# A nanobody against a cadherin domain of human Protocadherin Fat 4

The starting design was a nanobody (VHH) that sat across the strands and adjoining loops of a cadherin domain from human Protocadherin Fat 4. All structures and binding outcomes here were computed, and none was measured.

Target sequence: TQPKYITILKEGEPIGTNVISIEAASPRGSEAPVEYYIVSVRCEEKTVGRLFTIGRHTGIIQTAAILDREQGACLYLVDVYAIEKSTAFPRTQRAEVEITLQDINDNPPVF

Starting nanobody: EVQLVESGGGLVQPGRSLTLSCAASGFTIDYYVMGWYRQAPGKQRELVAAILPYDIIYADSVKGRFTISRDNAKNSIYLQMNSLRPEDTALYYCARDDVRSAEQEFVWGQGTQVTVSS

Numbering is sequential along each chain and follows no antibody scheme. The binder's CDR2 lay over target Tyr37, Val39, Arg50 and Ile83, and CDR1 met target Val39, Thr47 and Tyr81. CDR3 gathered around target Arg94, while framework Leu47 rested on target Pro90. Every swap below was made in the binder.

## The tip of CDR2

Pro53Ile replaced a proline that rested on target Val39. With this swap, the binder was expected to bind about as tightly as before. The isoleucine leaned on target Ser40 instead, apparently an even trade, and the starting design was kept.

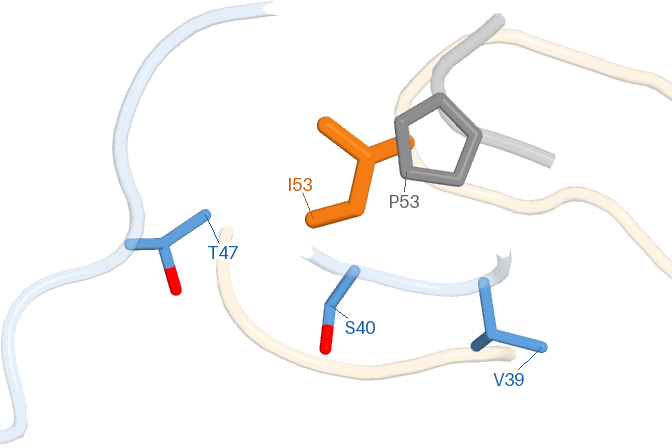
Pro53Ile near target Val39, Ser40 and Thr47, with the old side chain gray, the new one orange and target residues blue. These views use one predicted model apiece and draw its polar contacts as dashes; the text goes by what most predictions agree on, which may be fewer bonds.

Tyr54Trp enlarged a ring that lay against target Gly49 and Arg50 and hydrogen-bonded to the backbone of Val48 and Gly49. The mutant was predicted to gain affinity and became the best design so far. Tryptophan gave up those hydrogen bonds but extended its reach to target Ile38, Ser40 and Val41, and the broader packing probably outweighed the loss. Binder Ile57 also gained contact with target Lys85.

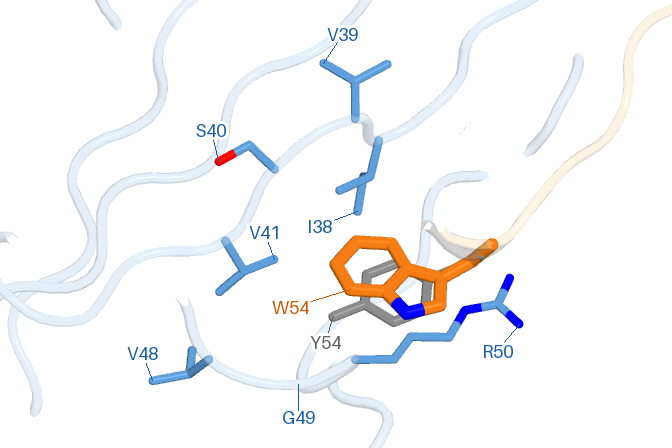
Tyr54Trp among target Ile38 to Val41 and Val48 to Arg50.

## CDR3 and CDR1

Ser101Ala removed the hydroxyl from a CDR3 residue whose backbone hydrogen-bonded to target Arg94. Binding was expected to increase, and the swap was carried forward. Alanine only grazed target Gln2 and Arg94, but binder Gln104 gained a hydrogen bond to target Thr92, so the benefit may have come from the loop settling differently.

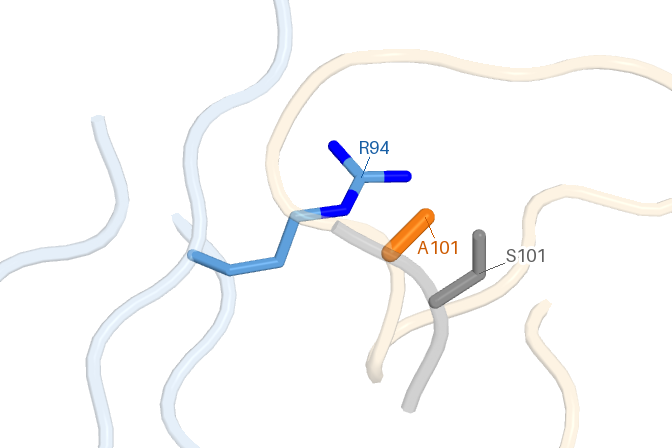
Ser101Ala beside target Arg94.

Tyr31Asn and Arg100Asp came together. The tyrosine had touched target Thr47, and the arginine had pressed against the similarly charged target Arg42. The modelled interaction benefited, and both swaps joined the best design so far. Asn31 only brushed target Val39, as Asp100 did target Arg94. Relief of charge repulsion is a plausible reason, although neither swap was tested alone.

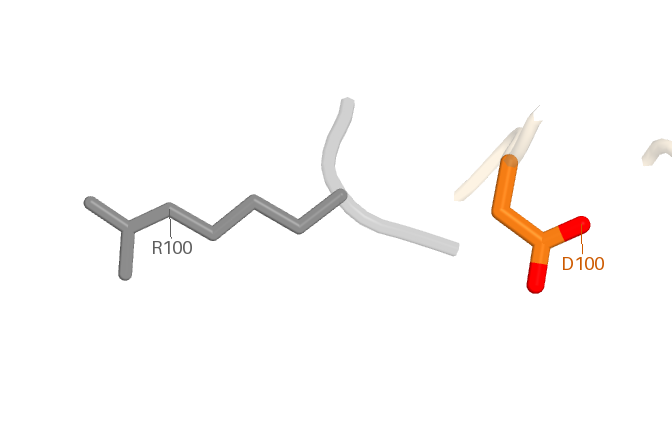
Arg100Asp, with the old binder laid onto the new pose and no target residue near enough to draw.

Val33Phe put a large ring in place of a CDR1 valine that sat against target Tyr81. With it, the binder was expected to bind far less tightly. Phenylalanine still met Tyr81, but the binder shifted, parting its Pro53 from target Val39 and its framework Tyr37 from target Phe89. The site probably lacked room for the ring.

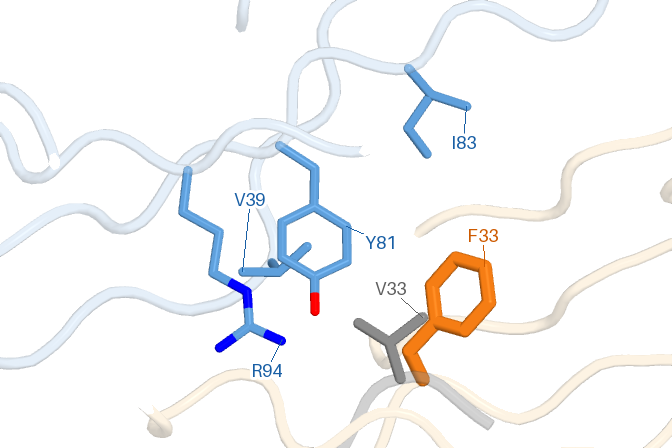
Val33Phe among target Val39, Tyr81, Ile83 and Arg94.

Asn31Gly removed a side chain in only glancing contact with target Val39. The mutant was predicted to lose affinity. Glycine made no lasting contact with the target. So small a change in contacts explains little, though glycine may have made CDR1 more flexible.

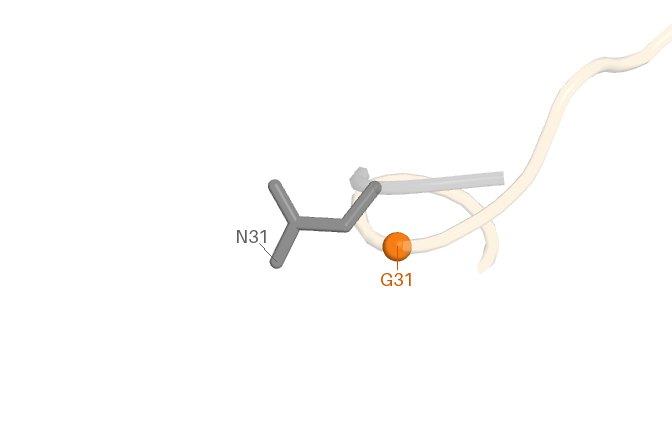
Asn31Gly, with the old binder laid onto the new pose and no target residue in drawing range.

Val33Asn placed a polar amide where valine met the ring of target Tyr81. Binding was expected to fall sharply relative to the best design so far. No reliable pose emerged, so there were no contacts to read. Burying an amide at a nonpolar contact may have been costly, and Val33 stayed.

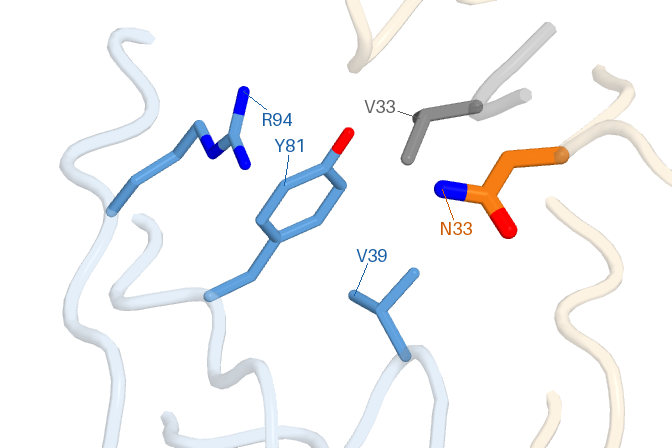
Val33Asn with target Val39, Tyr81 and Arg94.

## The CDR2 face and its CDR3 neighbours

Ile57Asp and Phe106Leu changed two hydrophobic residues. The isoleucine had nestled among target Tyr37, Tyr81, Ile83 and Lys85, and the phenylalanine had lain on target Phe89. The predicted interaction suffered badly, and the mutant could not be placed with confidence. A charge in a largely nonpolar patch is a likely cause, but the lost ring could also have mattered.

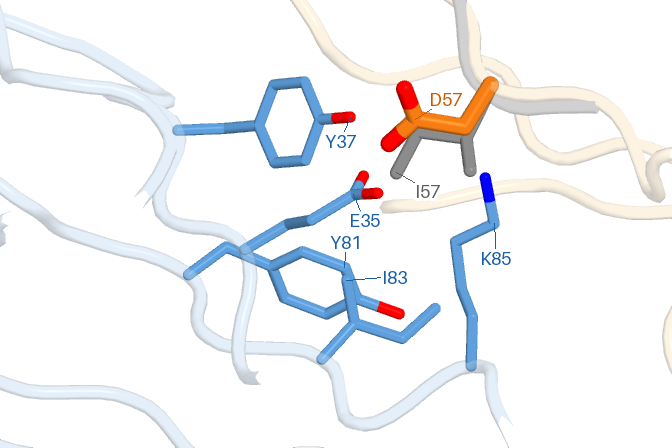
Ile57Asp, laid onto the earlier design's pose, with target Glu35, Tyr37, Tyr81, Ile83 and Lys85.

Trp54Tyr and Ile57Val shrank both the ring spanning target Ile38, Ser40, Val41, Gly49 and Arg50 and the isoleucine beside target Tyr81. With the pair, the binder was expected to bind much less tightly. Tyrosine hydrogen-bonded to the target backbone but no longer reached Ser40 or Val41, while valine kept only target Tyr37 and Ile83. Thinner packing at both sites probably added up.

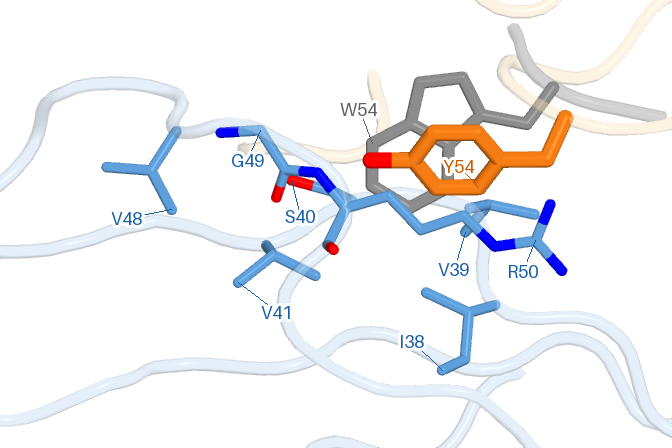
Trp54Tyr among target Ile38 to Val41 and Val48 to Arg50.

Pro53Ile was tried again on the best design so far, where proline still rested on target Val39. This time the mutant was predicted to lose a great deal of affinity. Isoleucine again met target Ser40, but the pose moved and the binder's framework left target Phe89 and Pro90. The intervening swaps may have produced a fit that depended more on proline's shape.

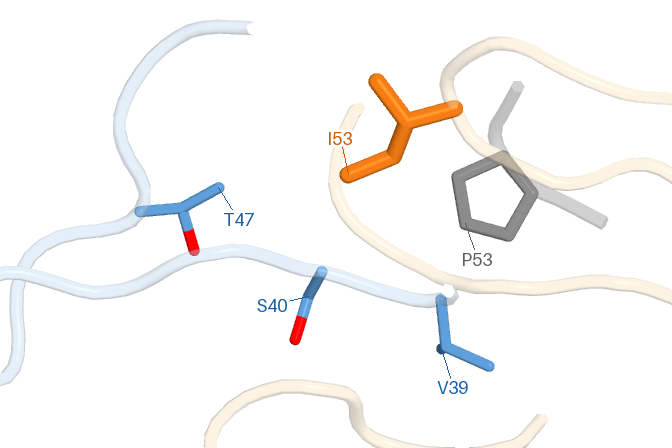
Pro53Ile beside target Val39, Ser40 and Thr47.

Trp54Tyr alone replaced the ring that bridged the target's Ile38 strand and Gly49 loop. Binding was expected to decrease. Tyrosine retained only target Arg50, which supported the case for the larger ring. The loss was smaller than when Ile57Val accompanied it, suggesting that shortening Ile57 had carried its own cost.

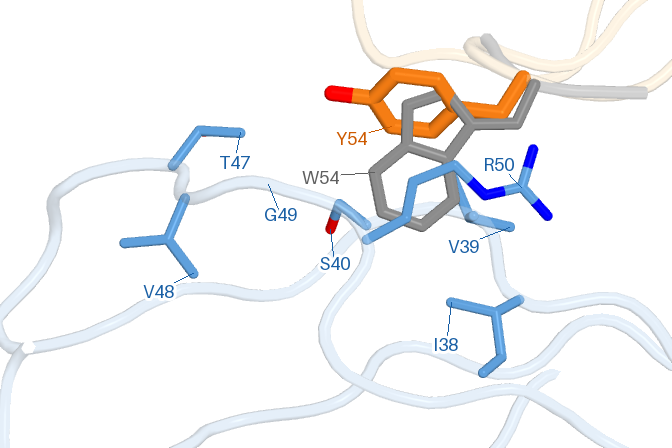
Trp54Tyr with target Ile38 to Ser40 and Thr47 to Arg50.

Tyr58Asp changed a residue that hydrogen-bonded to target Lys85 through its backbone. The modelled interaction was essentially unaffected, and Tyr58 was retained. Aspartate made the same backbone bond, which probably explains why the side chain mattered little.

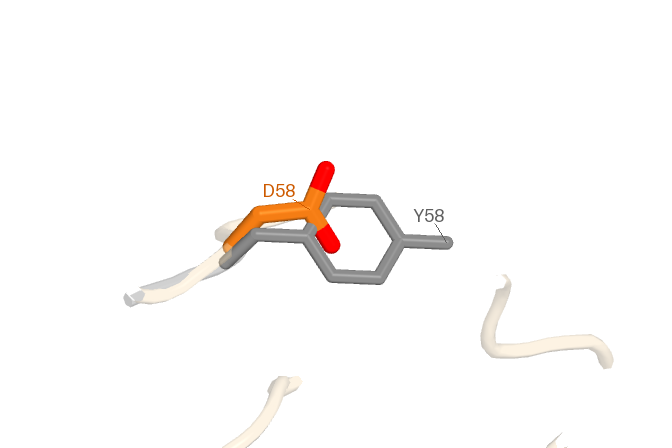
Tyr58Asp, with no target residue close enough to draw.

Asp55Thr was paired with Val99Ile. The aspartate had touched target Tyr37 and formed salt bridges with Arg50 and Arg56, while the valine had fitted against target Tyr81, Thr92, Gln93 and Arg94. With both swaps, the binder was expected to bind far less tightly. Threonine kept target Tyr37 but lost the salt bridges, isoleucine only skimmed target Gln2 and Arg94, and binder Gln104 lost its hydrogen bonds. Lost charge pairing, a displaced CDR3 or both could account for this.

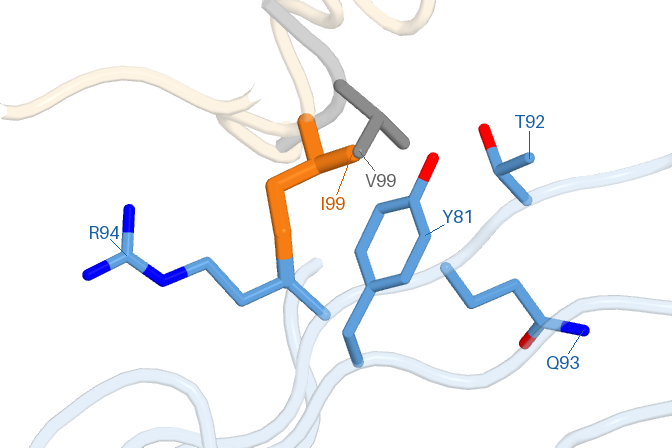
Val99Ile by target Tyr81, Thr92, Gln93 and Arg94.

## Along target Lys85 to Arg94

Val99Ile was next combined with Phe106Asn, altering the valine beside target Tyr81 and Thr92 to Arg94 and the ring on target Phe89. The mutant was predicted to lose much of its affinity. Ile99 moved to target Val39 and Asp79, with a backbone bond to Arg94, while Asn106 made only faint contact with that arginine. Binder Gln104 again lost its hydrogen bonds. CDR3 appeared to have rearranged, though neither swap could be singled out.

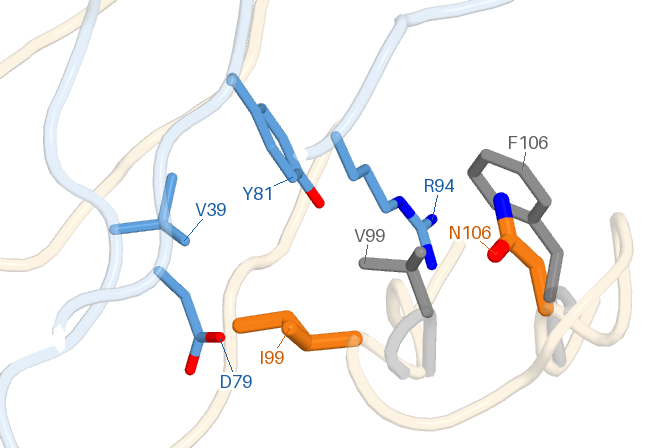
Val99Ile and Phe106Asn near target Val39, Asp79, Tyr81 and Arg94, with the old binder laid onto the new pose.

Phe106Ile exchanged the ring on target Phe89 for a branched aliphatic side chain. Binding was expected to decrease relative to the best design so far. Isoleucine found no stable partner, and binder Tyr37 also came away from Phe89. Hydrophobicity alone seemed insufficient without the ring's reach and flat face.

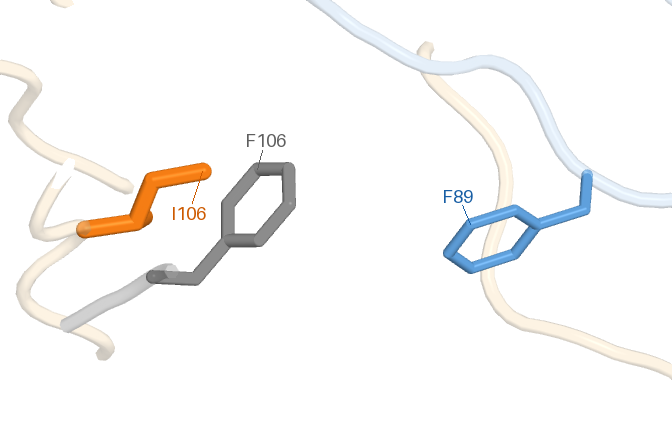
Phe106Ile beside target Phe89.

Tyr58Arg and Asp100Gly altered the residue whose backbone bonded to target Lys85 and one that scarcely reached target Arg94. The computed interaction was about the same, and neither swap was kept. Arg58 preserved the backbone bond, and Gly100 lightly touched target Gln2. This suggested that an acid was not essential at position 100.

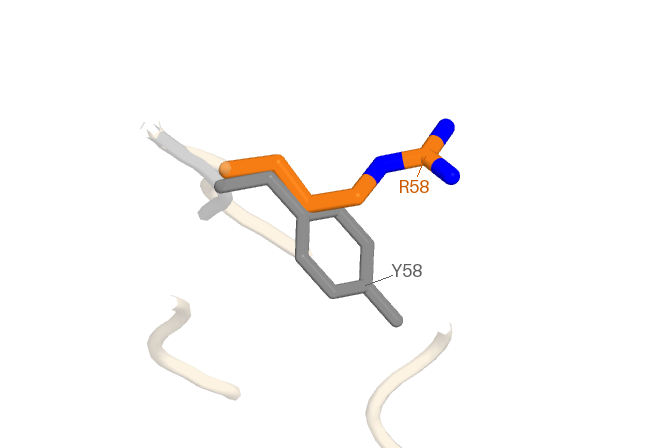
Tyr58Arg, with no target residue near enough to show.

Gln104Leu removed an amide that lay against target Thr92 and hydrogen-bonded to it and to the backbone of Pro90. With this swap, the binder was expected to bind far less tightly. Leucine, whose side chain cannot form such bonds, merely grazed target Arg94, and binder Asp97 lost its own bond to target Thr92. The glutamine probably helped hold CDR3 in place.

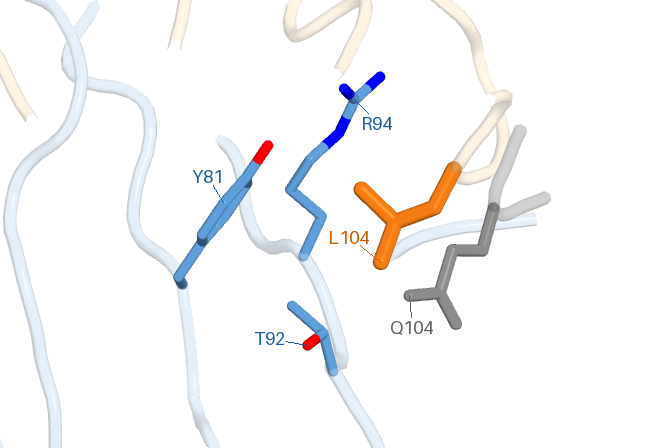
Gln104Leu near target Tyr81, Thr92 and Arg94, with the old binder laid onto the new pose.

Val99Pro replaced the valine tucked against target Tyr81 and Thr92 to Arg94. The mutant was predicted to lose affinity and was not kept. Proline sat only loosely by target Val39, Tyr81 and Arg94, and binder Gln104 lost its bond to target Pro90. Proline's constrained backbone may have kept the loop from seating fully.

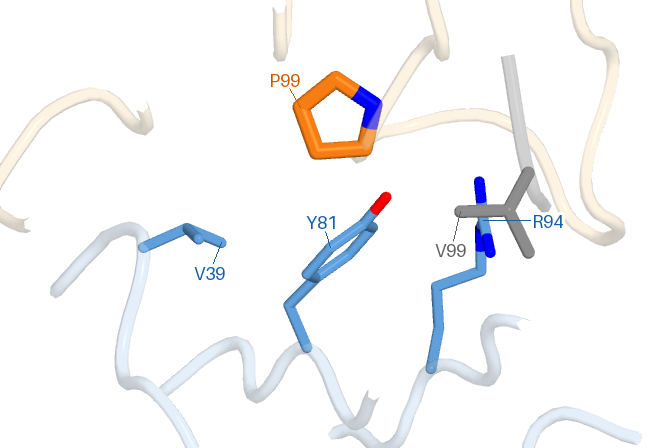
Val99Pro near target Val39, Tyr81 and Arg94, with the old binder laid onto the new pose.

## The whole interface

The highest-ranked design carried Tyr31Asn, Tyr54Trp, Arg100Asp and Ser101Ala. It was predicted to bind far better than the start, with moderate confidence in the modelled interface.

Its sequence: EVQLVESGGGLVQPGRSLTLSCAASGFTIDNYVMGWYRQAPGKQRELVAAILPWDIIYADSVKGRFTISRDNAKNSIYLQMNSLRPEDTALYYCARDDVDAAEQEFVWGQGTQVTVSS

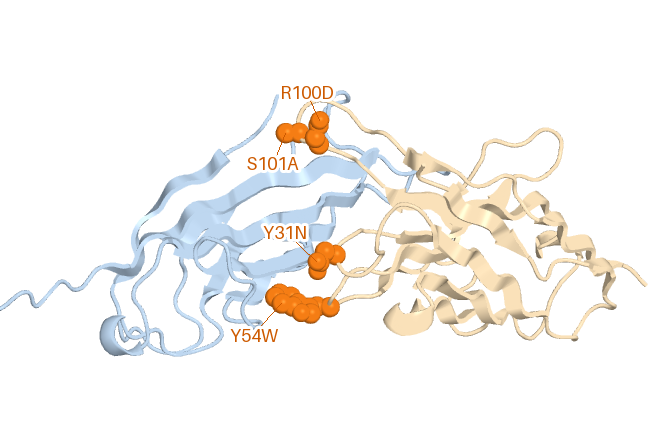
The whole complex, with the target pale blue, the binder pale orange and side chains that differ from the start as orange spheres.

In CDR2, the predictions favored a broad tryptophan at 54 between target Ile38 and Arg50, proline at 53, and isoleucine at 57 against target Tyr37, Tyr81 and Ile83. Binder Asp55 suited target Arg50 and Arg56, although its contribution was never isolated. CDR1 did best with a small nonpolar valine at 33 on target Tyr81. In CDR3, the models preferred valine at 99, a hydrogen-bonding glutamine at 104 for target Pro90 and Thr92, and an aromatic ring at 106 on target Phe89, with alanine ahead of serine at 101.

Binder position 58 tolerated either charge, and 100 appeared to accept aspartate or glycine, though a positive charge there, near target Arg42, is probably best avoided. The predictions also argued against glycine at 31, a bulky or polar residue at 33, proline at 99, and swaps that thinned CDR2 packing or drew CDR3 away from target Phe89 to Arg94.